# Editing an antibody Fv against YtxJ

The target was YtxJ, a bacillithiol system redox-active protein from a Hydrogenedentes bacterium, possibly represented here by a single domain.

Target sequence: MEELTTPEAAEAFLVRHGDAPVLVFKHSTRCPISAAALRRTEAWLAAKGDDAPPAARVNVVECRAVSNYLSERLGVSHASPQAFLCRSGRPFWHASHGAITGEALDGVETRGIPE

Starting Fv: VH: QVQLQQSDAELVKPGASVKISCKASGYTFTDFGIHWAKQKPEQGLEWIGYISPKKGTTKYNEKFKGKATLTADKSSSTAYMQLNSLTSEDSAVYFCKRTAYSHWGQGTTLTVSS VL: DIQMTQSPASLSVSVGETVTITCRASENIKDLLAWYQQKQGKSPQLLVYAADSLADGVPSRFSGSGSGTQYSLKINSLQSEDFGSYYCQHFRKLPETFGGGTRLEIK

The predicted pose of the binder on its target:
């Protein structure tokens, strides 16, 4: 999972893969709930194998500028842990805390509901 | 409502070939890989192989190289497994499964009988 | 390839008992392991993923544990609907091999 440490890196990641889905994870390094959600997300990515979306992480305490950028850029209020699936720079799914599960990720429609 | 619908049960003679289909619906077919597994009543589940519909790449369990050939048709959202040179040892239920965990086909029973 | 050794191969137990099924991997699989339940004539159903994360709708009497190369599925206070077959599968790398399975039968 690529680590995003600047708003420029976050923007580049969001658009680099065009119409292919990408995953962005907002992580709090001091939070057991975030660690558990990250672990579930990484397990899901591994189980996807070669068809796993490109994935990136933001450590929200250490990189607040990136976390703030993502909230504004994606139009979704901050949470941590928080996960997004994006396509062409726009989120089509997001979840936070205990809602970040393998089943939620397995059930996502890849076209999403971006409103 | 992700769904994988497999083709009907097959009864075939030794030495023949069969092609089992797995039609996907409820999602973008090219965003997820397809795995195949074999199950004999007393031997459990065996992983056969994997295909990426997006990349066209395949990976096989060494036991099934030469026996199984995996393909995918993007236009029909259908994955296929062809089994060649059939023997009674190939009689089993065969499953397709979408990555990651939760979405399995209903299984296709293959019976190889003289 | 990563080999998965599952034990026991079969087990006869009574309703209300506690059962532990184990899987050993030939190398570190970094918690990338799932447990499935399979009823006769049905497809496998996910119970646990990421070694210890319970799938939605699975009763809390099921739990997964372990790390590295050693993993377990525990069923507390076994119910009549829990009889069937159980499989582990790793997701560390391709091929994503299964354990040999455990048939859980009523005594």
């Amino acid at each position: 999972m690529e680590e995003l440490t600047t708003p420029e890196a976050a923007e580049a990641f969001l658009v680099r893969h065009g119409d292919a889905p990408v995953l962005v994870f907002k992580h709090s390094t001091r939070c057991p709930i975030s660690a558990a959600a990250l672990r579930r997300t990484e397990a899901w990515l591994a189980a996807k194998g070669d068809d796993a979306p490109p994935a990136a992480r933001v450590n929200v305490v250490e990189c607040r500028a990136v976390s703030n950028y993502l909230s504004e850029r994606l139009g979704v209020s901050h949470a941590s842990p928080q996960a997004f699936l994006c396509r062409s720079g726009r989120p089509f799914w997001h979840a936070s805390h205990g809602a970040i599960t393998g089943e939620a990720l397995d059930g996502v429609e890849t076209r999403g509901i971006p409103e | 409502q992700v769904q994988l619908q497999q083709s009907d049960a097959e009864l075939v003679k030794p030495g023949a070939s069969v092609k089992i289909s797995c039609k996907a619906s409820g999602y973008t077919f090219t965003d997820f890989g397809i795995h195949w597994a074999k199950q004999k009543p007393e031997q459990g589940l065996e992983w056969i192989g994997y295909i990426s519909p997006k990349k066209g790449t395949t990976k096989y369990n060494e036991k099934f190289k030469g026996k199984a050939t995996l393909t995918a048709d993007k236009s029909s959202s259908t994955a296929y497994m062809q089994l060649n040179s059939l023997t009674s040892e190939d009689s089993a239920v065969y499953f397709c499964k979408r990555t990651a965990y939760s979405h399995w086909g209903q299984g296709t029973t293959l019976t190889v009988s003289s | 390839d990563i080999q998965m050794t599952q034990s026991p191969a079969s087990l006869s137990v009574s309703v209300g008992e506690t059962v532990t099924i184990t899987c050993r991997a030939s190398e570190n699989i970094k918690d990338l392991l799932a447990w499935y339940q399979q009823k006769q004539g049905k497809s496998p159903q996910l119970l646990v993923y990421a070694a210890d994360s319970l799938a939605d709708g699975v009763p809390s009497r099921f739990s997964g544990s372990g790390s590295g190369t050693q993993y377990s599925l525990k069923i507390n206070s076994l119910q009549s609907e829990d009889f069937g077959s159980y499989y582990c599968q790793h997701f560390r790398k391709l091929p994503e091999t299964f354990g040999g399975g455990t048939r859980l039968e009523i005594k």

The site comprised two helical stretches, Arg39 to Lys48 and Gly102 to Thr110, together with Thr101 and the Gly49 to Asp51 loop. All structures and binding effects were computed, not measured. Antibody residues are marked HC (heavy chain) or LC (light chain) and numbered sequentially along each chain; unmarked residues belong to the target. Each candidate was built on and compared with the baseline, the best design up to that point.

## HC p.Ser102Glu / LC p.Phe91Leu

HC Ser102 in CDR-H3 hydrogen-bonded to Asp106, and LC Phe91 in CDR-L3 rested against Ala47. The candidate scored far below the baseline, with no reliable binding geometry. Glutamate may have been repelled by Asp106, while leucine offered less surface than the ring.

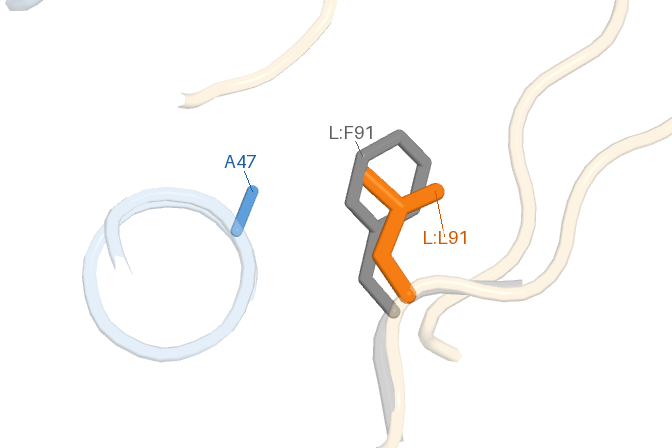
LC p.Phe91Leu near Ala47, overlaid on the baseline pose, with the old side chain gray, the new one orange and target residues blue. In every panel, a dashed line is a polar contact in that particular model; the text follows the consensus of the predictions, so the two can differ.

## LC p.Asp52Tyr / LC p.Phe91Asp

LC Asp52 in CDR-L2 formed a salt bridge with Arg39, and LC Phe91 covered Ala47. The calculation strongly disfavored this pair and could not place it confidently. Either removing the charge pair or putting a carboxylate against a methyl group could have been responsible.

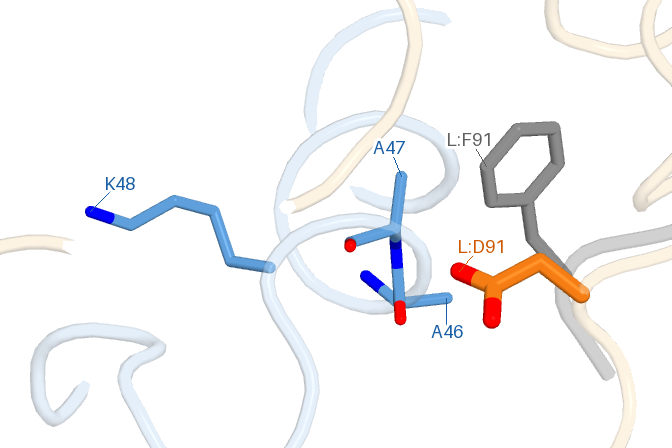
LC p.Phe91Asp overlaid on the baseline pose beside Ala46, Ala47 and Lys48.

## HC p.Tyr101Arg / LC p.Asp31Thr

HC Tyr101 in CDR-H3 lay against Trp44 and Ala47, hydrogen-bonding to the Ala43 backbone and, through its own backbone, to Asp106. LC Asp31 in CDR-L1 paired with Arg39. The edits were predicted to impair binding severely, and the pose was uncertain. Arginine probably suited the nonpolar patch poorly, although the threonine was not tested separately.

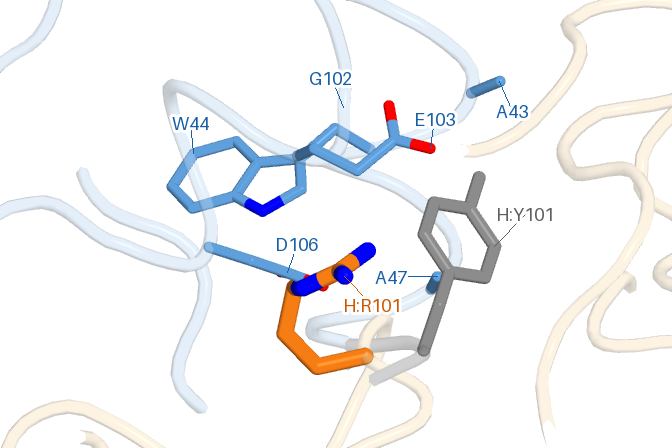
HC p.Tyr101Arg overlaid on the baseline pose near Ala43, Trp44, Ala47 and Asp106.

## HC p.Gly33Asn / HC p.Tyr50Trp

The backbone of HC Gly33 in CDR-H1 hydrogen-bonded to Asp51, as did HC Tyr50 in CDR-H2, which also leaned on Asp50. This candidate underperformed badly in silico and yielded no dependable pose. Both edits added bulk and one removed a hydroxyl, plausibly disturbing the bonds around Asp51.

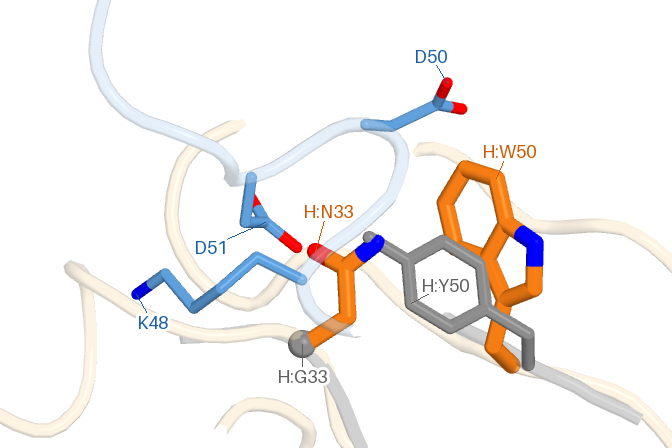
HC p.Gly33Asn / HC p.Tyr50Trp overlaid on the baseline pose by Lys48, Asp50 and Asp51.

## LC p.Asp52Ser

This edit replaced only LC Asp52, the salt-bridge partner of Arg39. It was inferior by the score, and its placement was unreliable. Since neither serine nor the earlier tyrosine carried a charge, the acid itself appeared to matter.

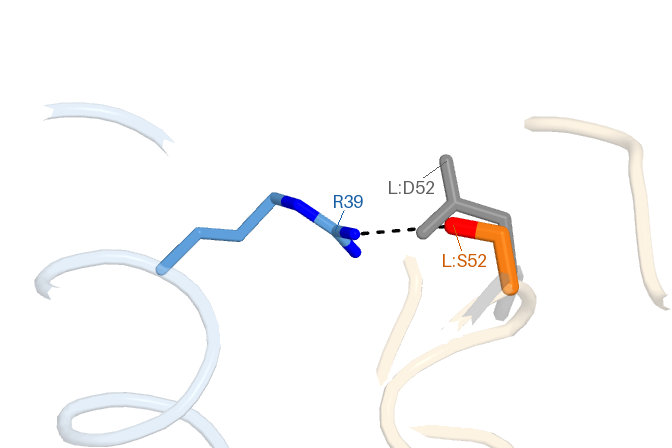
LC p.Asp52Ser beside Arg39.

## HC p.Thr99Trp / HC p.Ala100Gln

In CDR-H3, HC Thr99 touched Lys48, while HC Ala100 met Ala47 and made a backbone hydrogen bond to Asp106. The pair scored far below the baseline, without a trustworthy pose. The loop probably lacked room for one or both larger side chains.

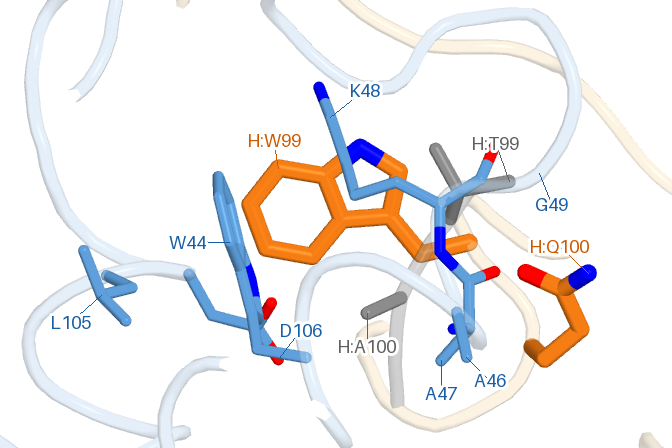
HC p.Thr99Trp / HC p.Ala100Gln overlaid on the baseline pose near Trp44, Ala47, Lys48 and Asp106.

## HC p.Ser102Lys / LC p.Glu96Trp

HC Ser102 hydrogen-bonded to Asp106, whereas LC Glu96 in CDR-L3 only grazed Ala46 and Ala47. The calculation favored the candidate, which became the baseline.

HC Lys102 formed a salt bridge with Glu103, and LC Trp96 settled against Ala47 and Gly49. HC Tyr101 gained contact with Ala43, while HC Phe32 left Thr110. A cation likely suited this acidic stretch, consistent with the earlier glutamate result, and an indole the nonpolar surface, but their contributions could not be separated.

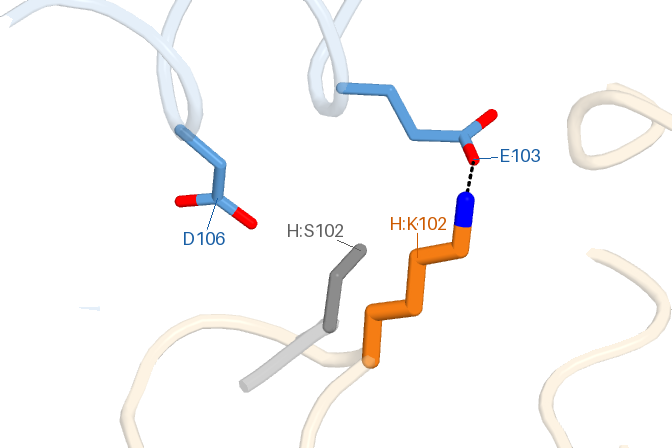
HC p.Ser102Lys with Glu103 and Asp106.

## HC p.Ala100Met

HC Ala100, which sat against Ala47, was replaced alone. Methionine was predicted to impair binding heavily, and no convincing pose emerged. Together with the glutamine candidate, this suggested a space too tight for long side chains, whatever their polarity.

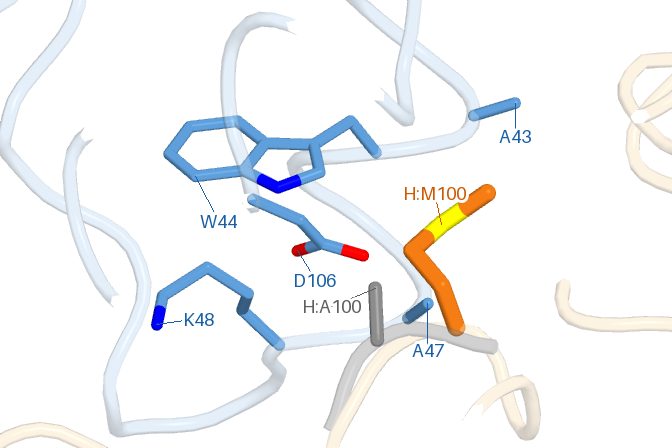
HC p.Ala100Met among Ala43, Trp44, Ala47, Lys48 and Asp106.

## HC p.Arg98Leu / HC p.Thr99Ser

HC Arg98 in CDR-H3 hydrogen-bonded to the Asp106 backbone, and HC Thr99 touched Lys48. The candidate underperformed the baseline in silico.

HC Ser99 still reached Lys48, but HC Leu98 made no lasting contact. HC Asp31 lost Thr110 and HC Ala100 lost Ala47, although HC Phe32 regained Thr110. Removing the long hydrogen-bond donor may have loosened this region, but neither edit was isolated.

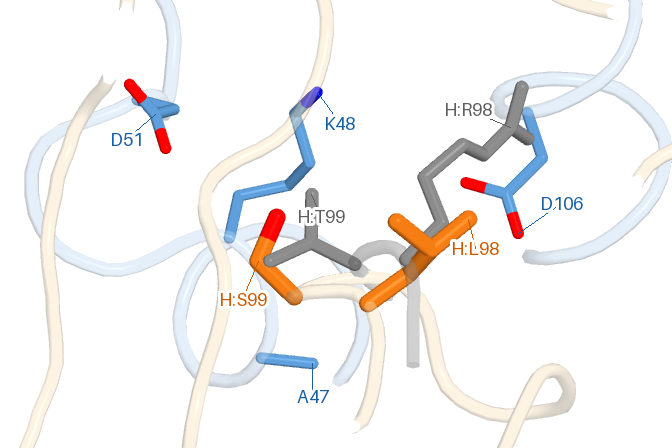
HC p.Arg98Leu / HC p.Thr99Ser near Ala47, Lys48, Asp51 and Asp106.

## HC p.Ser52Arg / LC p.Ala50Tyr

HC Ser52 in CDR-H2 hydrogen-bonded to Asp51, and LC Ala50 in CDR-L2 brushed Arg39, Arg40 and Ala43. The pair was markedly inferior by the score and could not be positioned reliably. Arginine complemented Asp51 in charge, so crowding at either position seemed the likelier cause.

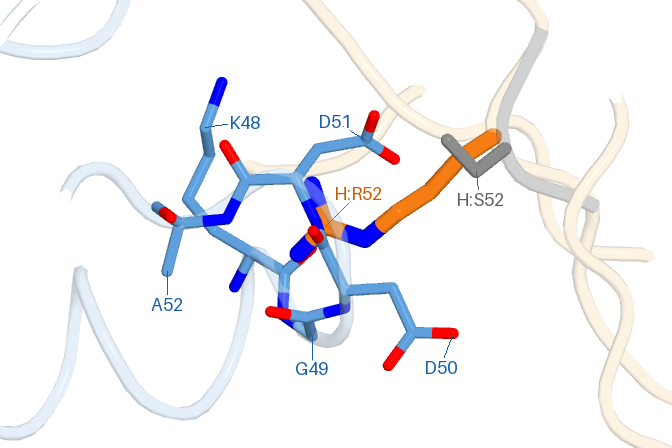
HC p.Ser52Arg overlaid on the baseline pose along Lys48 to Ala52.

## HC p.Asp31Asn

HC Asp31 in CDR-H1 touched and hydrogen-bonded to Thr110, and its backbone bonded to Lys48. The edit was predicted to improve binding and was carried forward.

HC Asn31 kept the Lys48 bond and exchanged Thr110 for a hydrogen bond to the Glu109 backbone. HC Tyr27 and HC Phe32 closed onto Thr110, the latter also reaching Glu109, while HC Arg98 lost its Asp106 bond and LC Trp96 its Ala47 contact. A neutral amide, able to donate to a backbone carbonyl, probably suited this acidic helix end better than a carboxylate.

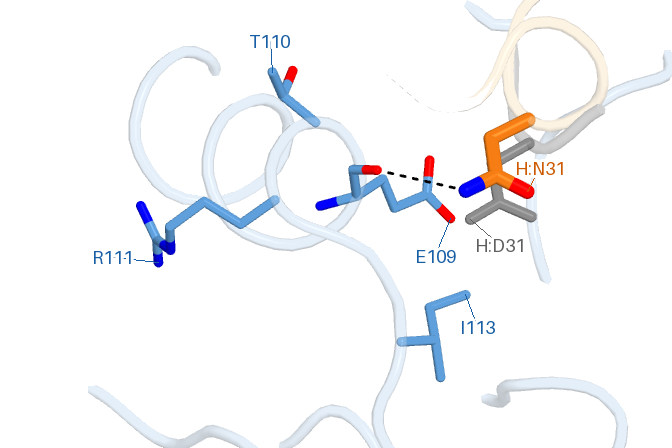
HC p.Asp31Asn near Glu109, Thr110, Arg111 and Ile113.

## HC p.Tyr101Phe / LC p.Leu94Thr

HC Tyr101 lay against Ala43 and Ala47 and hydrogen-bonded to the Ala43 backbone; LC Leu94 in CDR-L3 had no persistent target contact. This candidate scored above the baseline and replaced it.

HC Phe101 contacted Ala43, Trp44 and Ala47, while LC Thr94 stayed clear of the target. HC Ala100 recovered its backbone bond to Asp106, and LC Phe91 gained Ala43 and Ala46. Without its hydroxyl the ring may have seated better, though an indirect effect of the threonine remained possible.

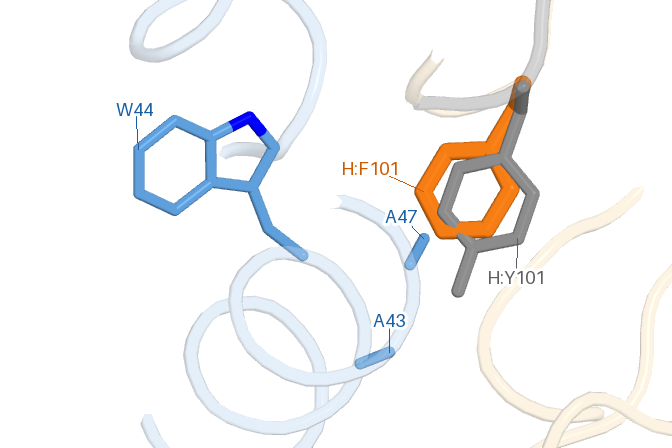
HC p.Tyr101Phe with Ala43, Trp44 and Ala47.

## HC p.Lys59Tyr / LC p.Tyr49Trp

HC Lys59 in CDR-H2 formed a salt bridge with Asp50. The framework residue LC Tyr49 lay against Arg40 and Gly102 and hydrogen-bonded to the Gly102 backbone. These edits were strongly disfavored by the calculation.

HC Tyr59 hydrogen-bonded to Asp50, and LC Trp49 spread onto Ala43 and Thr101 but lacked the Gly102 bond. HC Phe101 lost Ala43 and Trp44, and LC Asp31 lost Arg39. The indole may have displaced the central ring, compounding the loss of the salt bridge.

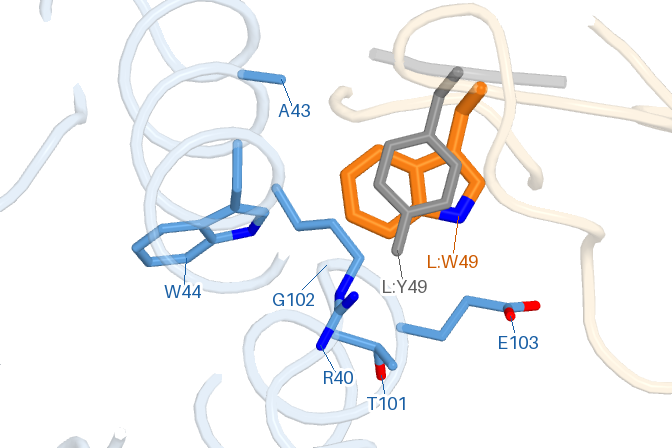
LC p.Tyr49Trp near Arg40, Ala43, Trp44, Thr101 and Gly102.

## LC p.Asp31Ser

In this baseline, LC Asp31 touched Arg39 without a salt bridge. The candidate scored about level with the baseline and was not kept. LC Ser31 made no stable contact, while HC Phe32 gained one with Asp106. The position seemed dispensable at this stage, perhaps because LC Asp52 supplied the charge partner for Arg39.

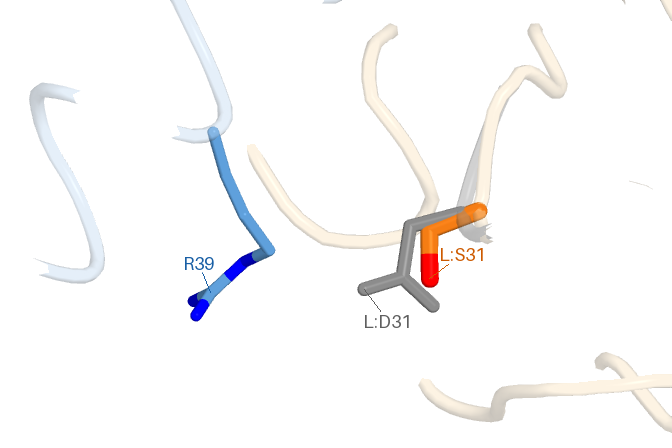
LC p.Asp31Ser beside Arg39.

## HC p.Tyr27Leu / HC p.Thr30Lys

In CDR-H1, HC Tyr27 rested on Thr110 and HC Thr30 skimmed Asp51. The pair was inferior by the score.

HC Leu27 still met Thr110, and HC Lys30 only just reached Glu115. Farther away, HC Ala100 lost its Asp106 bond and LC Asp31 left Arg39. The local contacts did not clearly explain the decline.

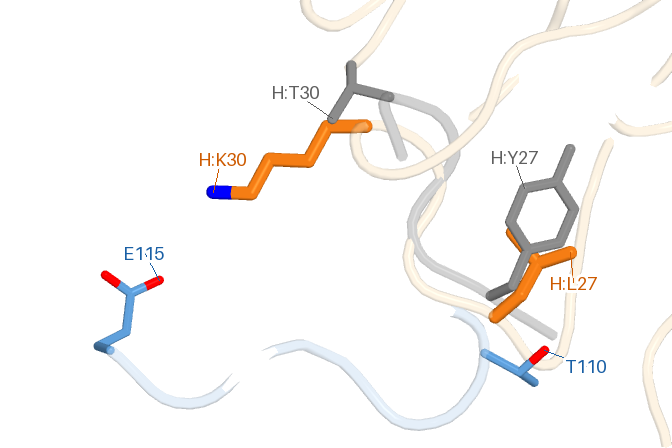
HC p.Tyr27Leu / HC p.Thr30Lys with Thr110 and Glu115.

## HC p.Phe101Asp / LC p.Leu32Phe

HC Phe101 covered Ala43, Trp44 and Ala47, and LC Leu32 in CDR-L1 touched Ala43 and Ala46. The edits were predicted to impair binding.

HC Asp101 gave up the ring's contacts and sat near the like-charged Asp106. HC Ala100 lost its Asp106 bond, and HC Lys102 its Glu103 salt bridge. LC Phe32 added Glu42 and HC Phe32 reached Asp106, apparently too little to compensate. As with arginine, a charge at HC 101 seemed ill matched to the nonpolar patch.

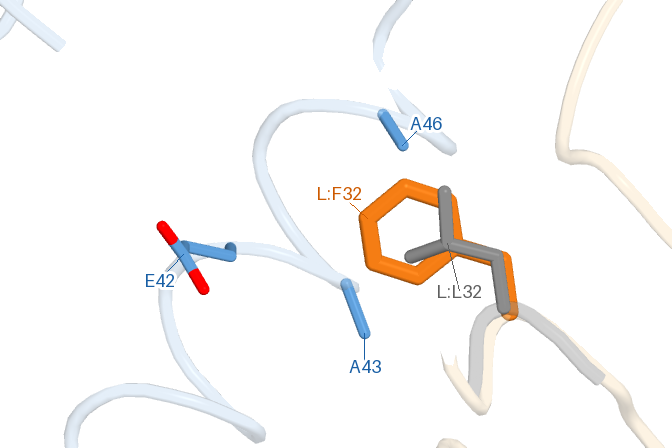
LC p.Leu32Phe with Glu42, Ala43 and Ala46.

## The resulting design

The best design carried HC p.Asp31Asn / HC p.Tyr101Phe / HC p.Ser102Lys / LC p.Leu94Thr / LC p.Glu96Trp. It scored far above the starting Fv, with a confidently predicted interface.

Final Fv: VH: QVQLQQSDAELVKPGASVKISCKASGYTFTNFGIHWAKQKPEQGLEWIGYISPKKGTTKYNEKFKGKATLTADKSSSTAYMQLNSLTSEDSAVYFCKRTAFKHWGQGTTLTVSS VL: DIQMTQSPASLSVSVGETVTITCRASENIKDLLAWYQQKQGKSPQLLVYAADSLADGVPSRFSGSGSGTQYSLKINSLQSEDFGSYYCQHFRKTPWTFGGGTRLEIK

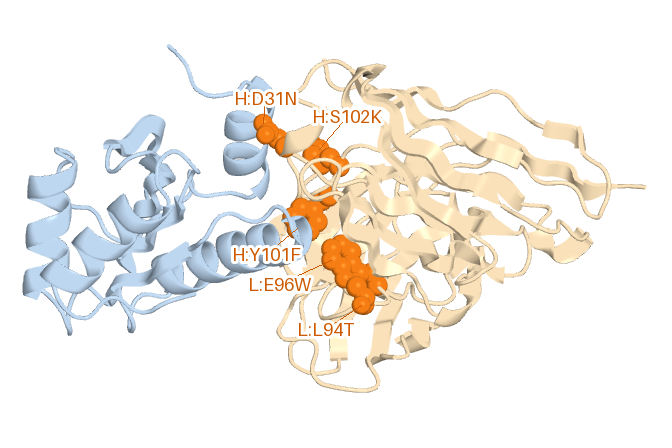
The final complex, with the target pale blue, the binder pale orange and side chains differing from the start as orange spheres.

## What the predictions favored

At the center, the predictions favored aromatic side chains at HC 101, LC 91 and LC 96 over the patch formed by Ala43, Trp44, Ala46 and Ala47, with a small residue at HC 100. Around it, they favored an acid at LC 52 for Arg39, lysine at HC 102 for Glu103, and a neutral amide at HC 31 beside Glu109.

The best model also retained HC Gly33, HC Tyr50, HC Ser52 and HC Lys59 around Asp50 and Asp51, HC Arg98 bonded to Thr110, and LC Tyr49 bonded to Gly102. Evidence for these, as for the central rings and HC Lys102, came from paired edits. The calculations argued against charges on the nonpolar patch, acids facing Asp106, and added bulk where small residues already lay close to the target.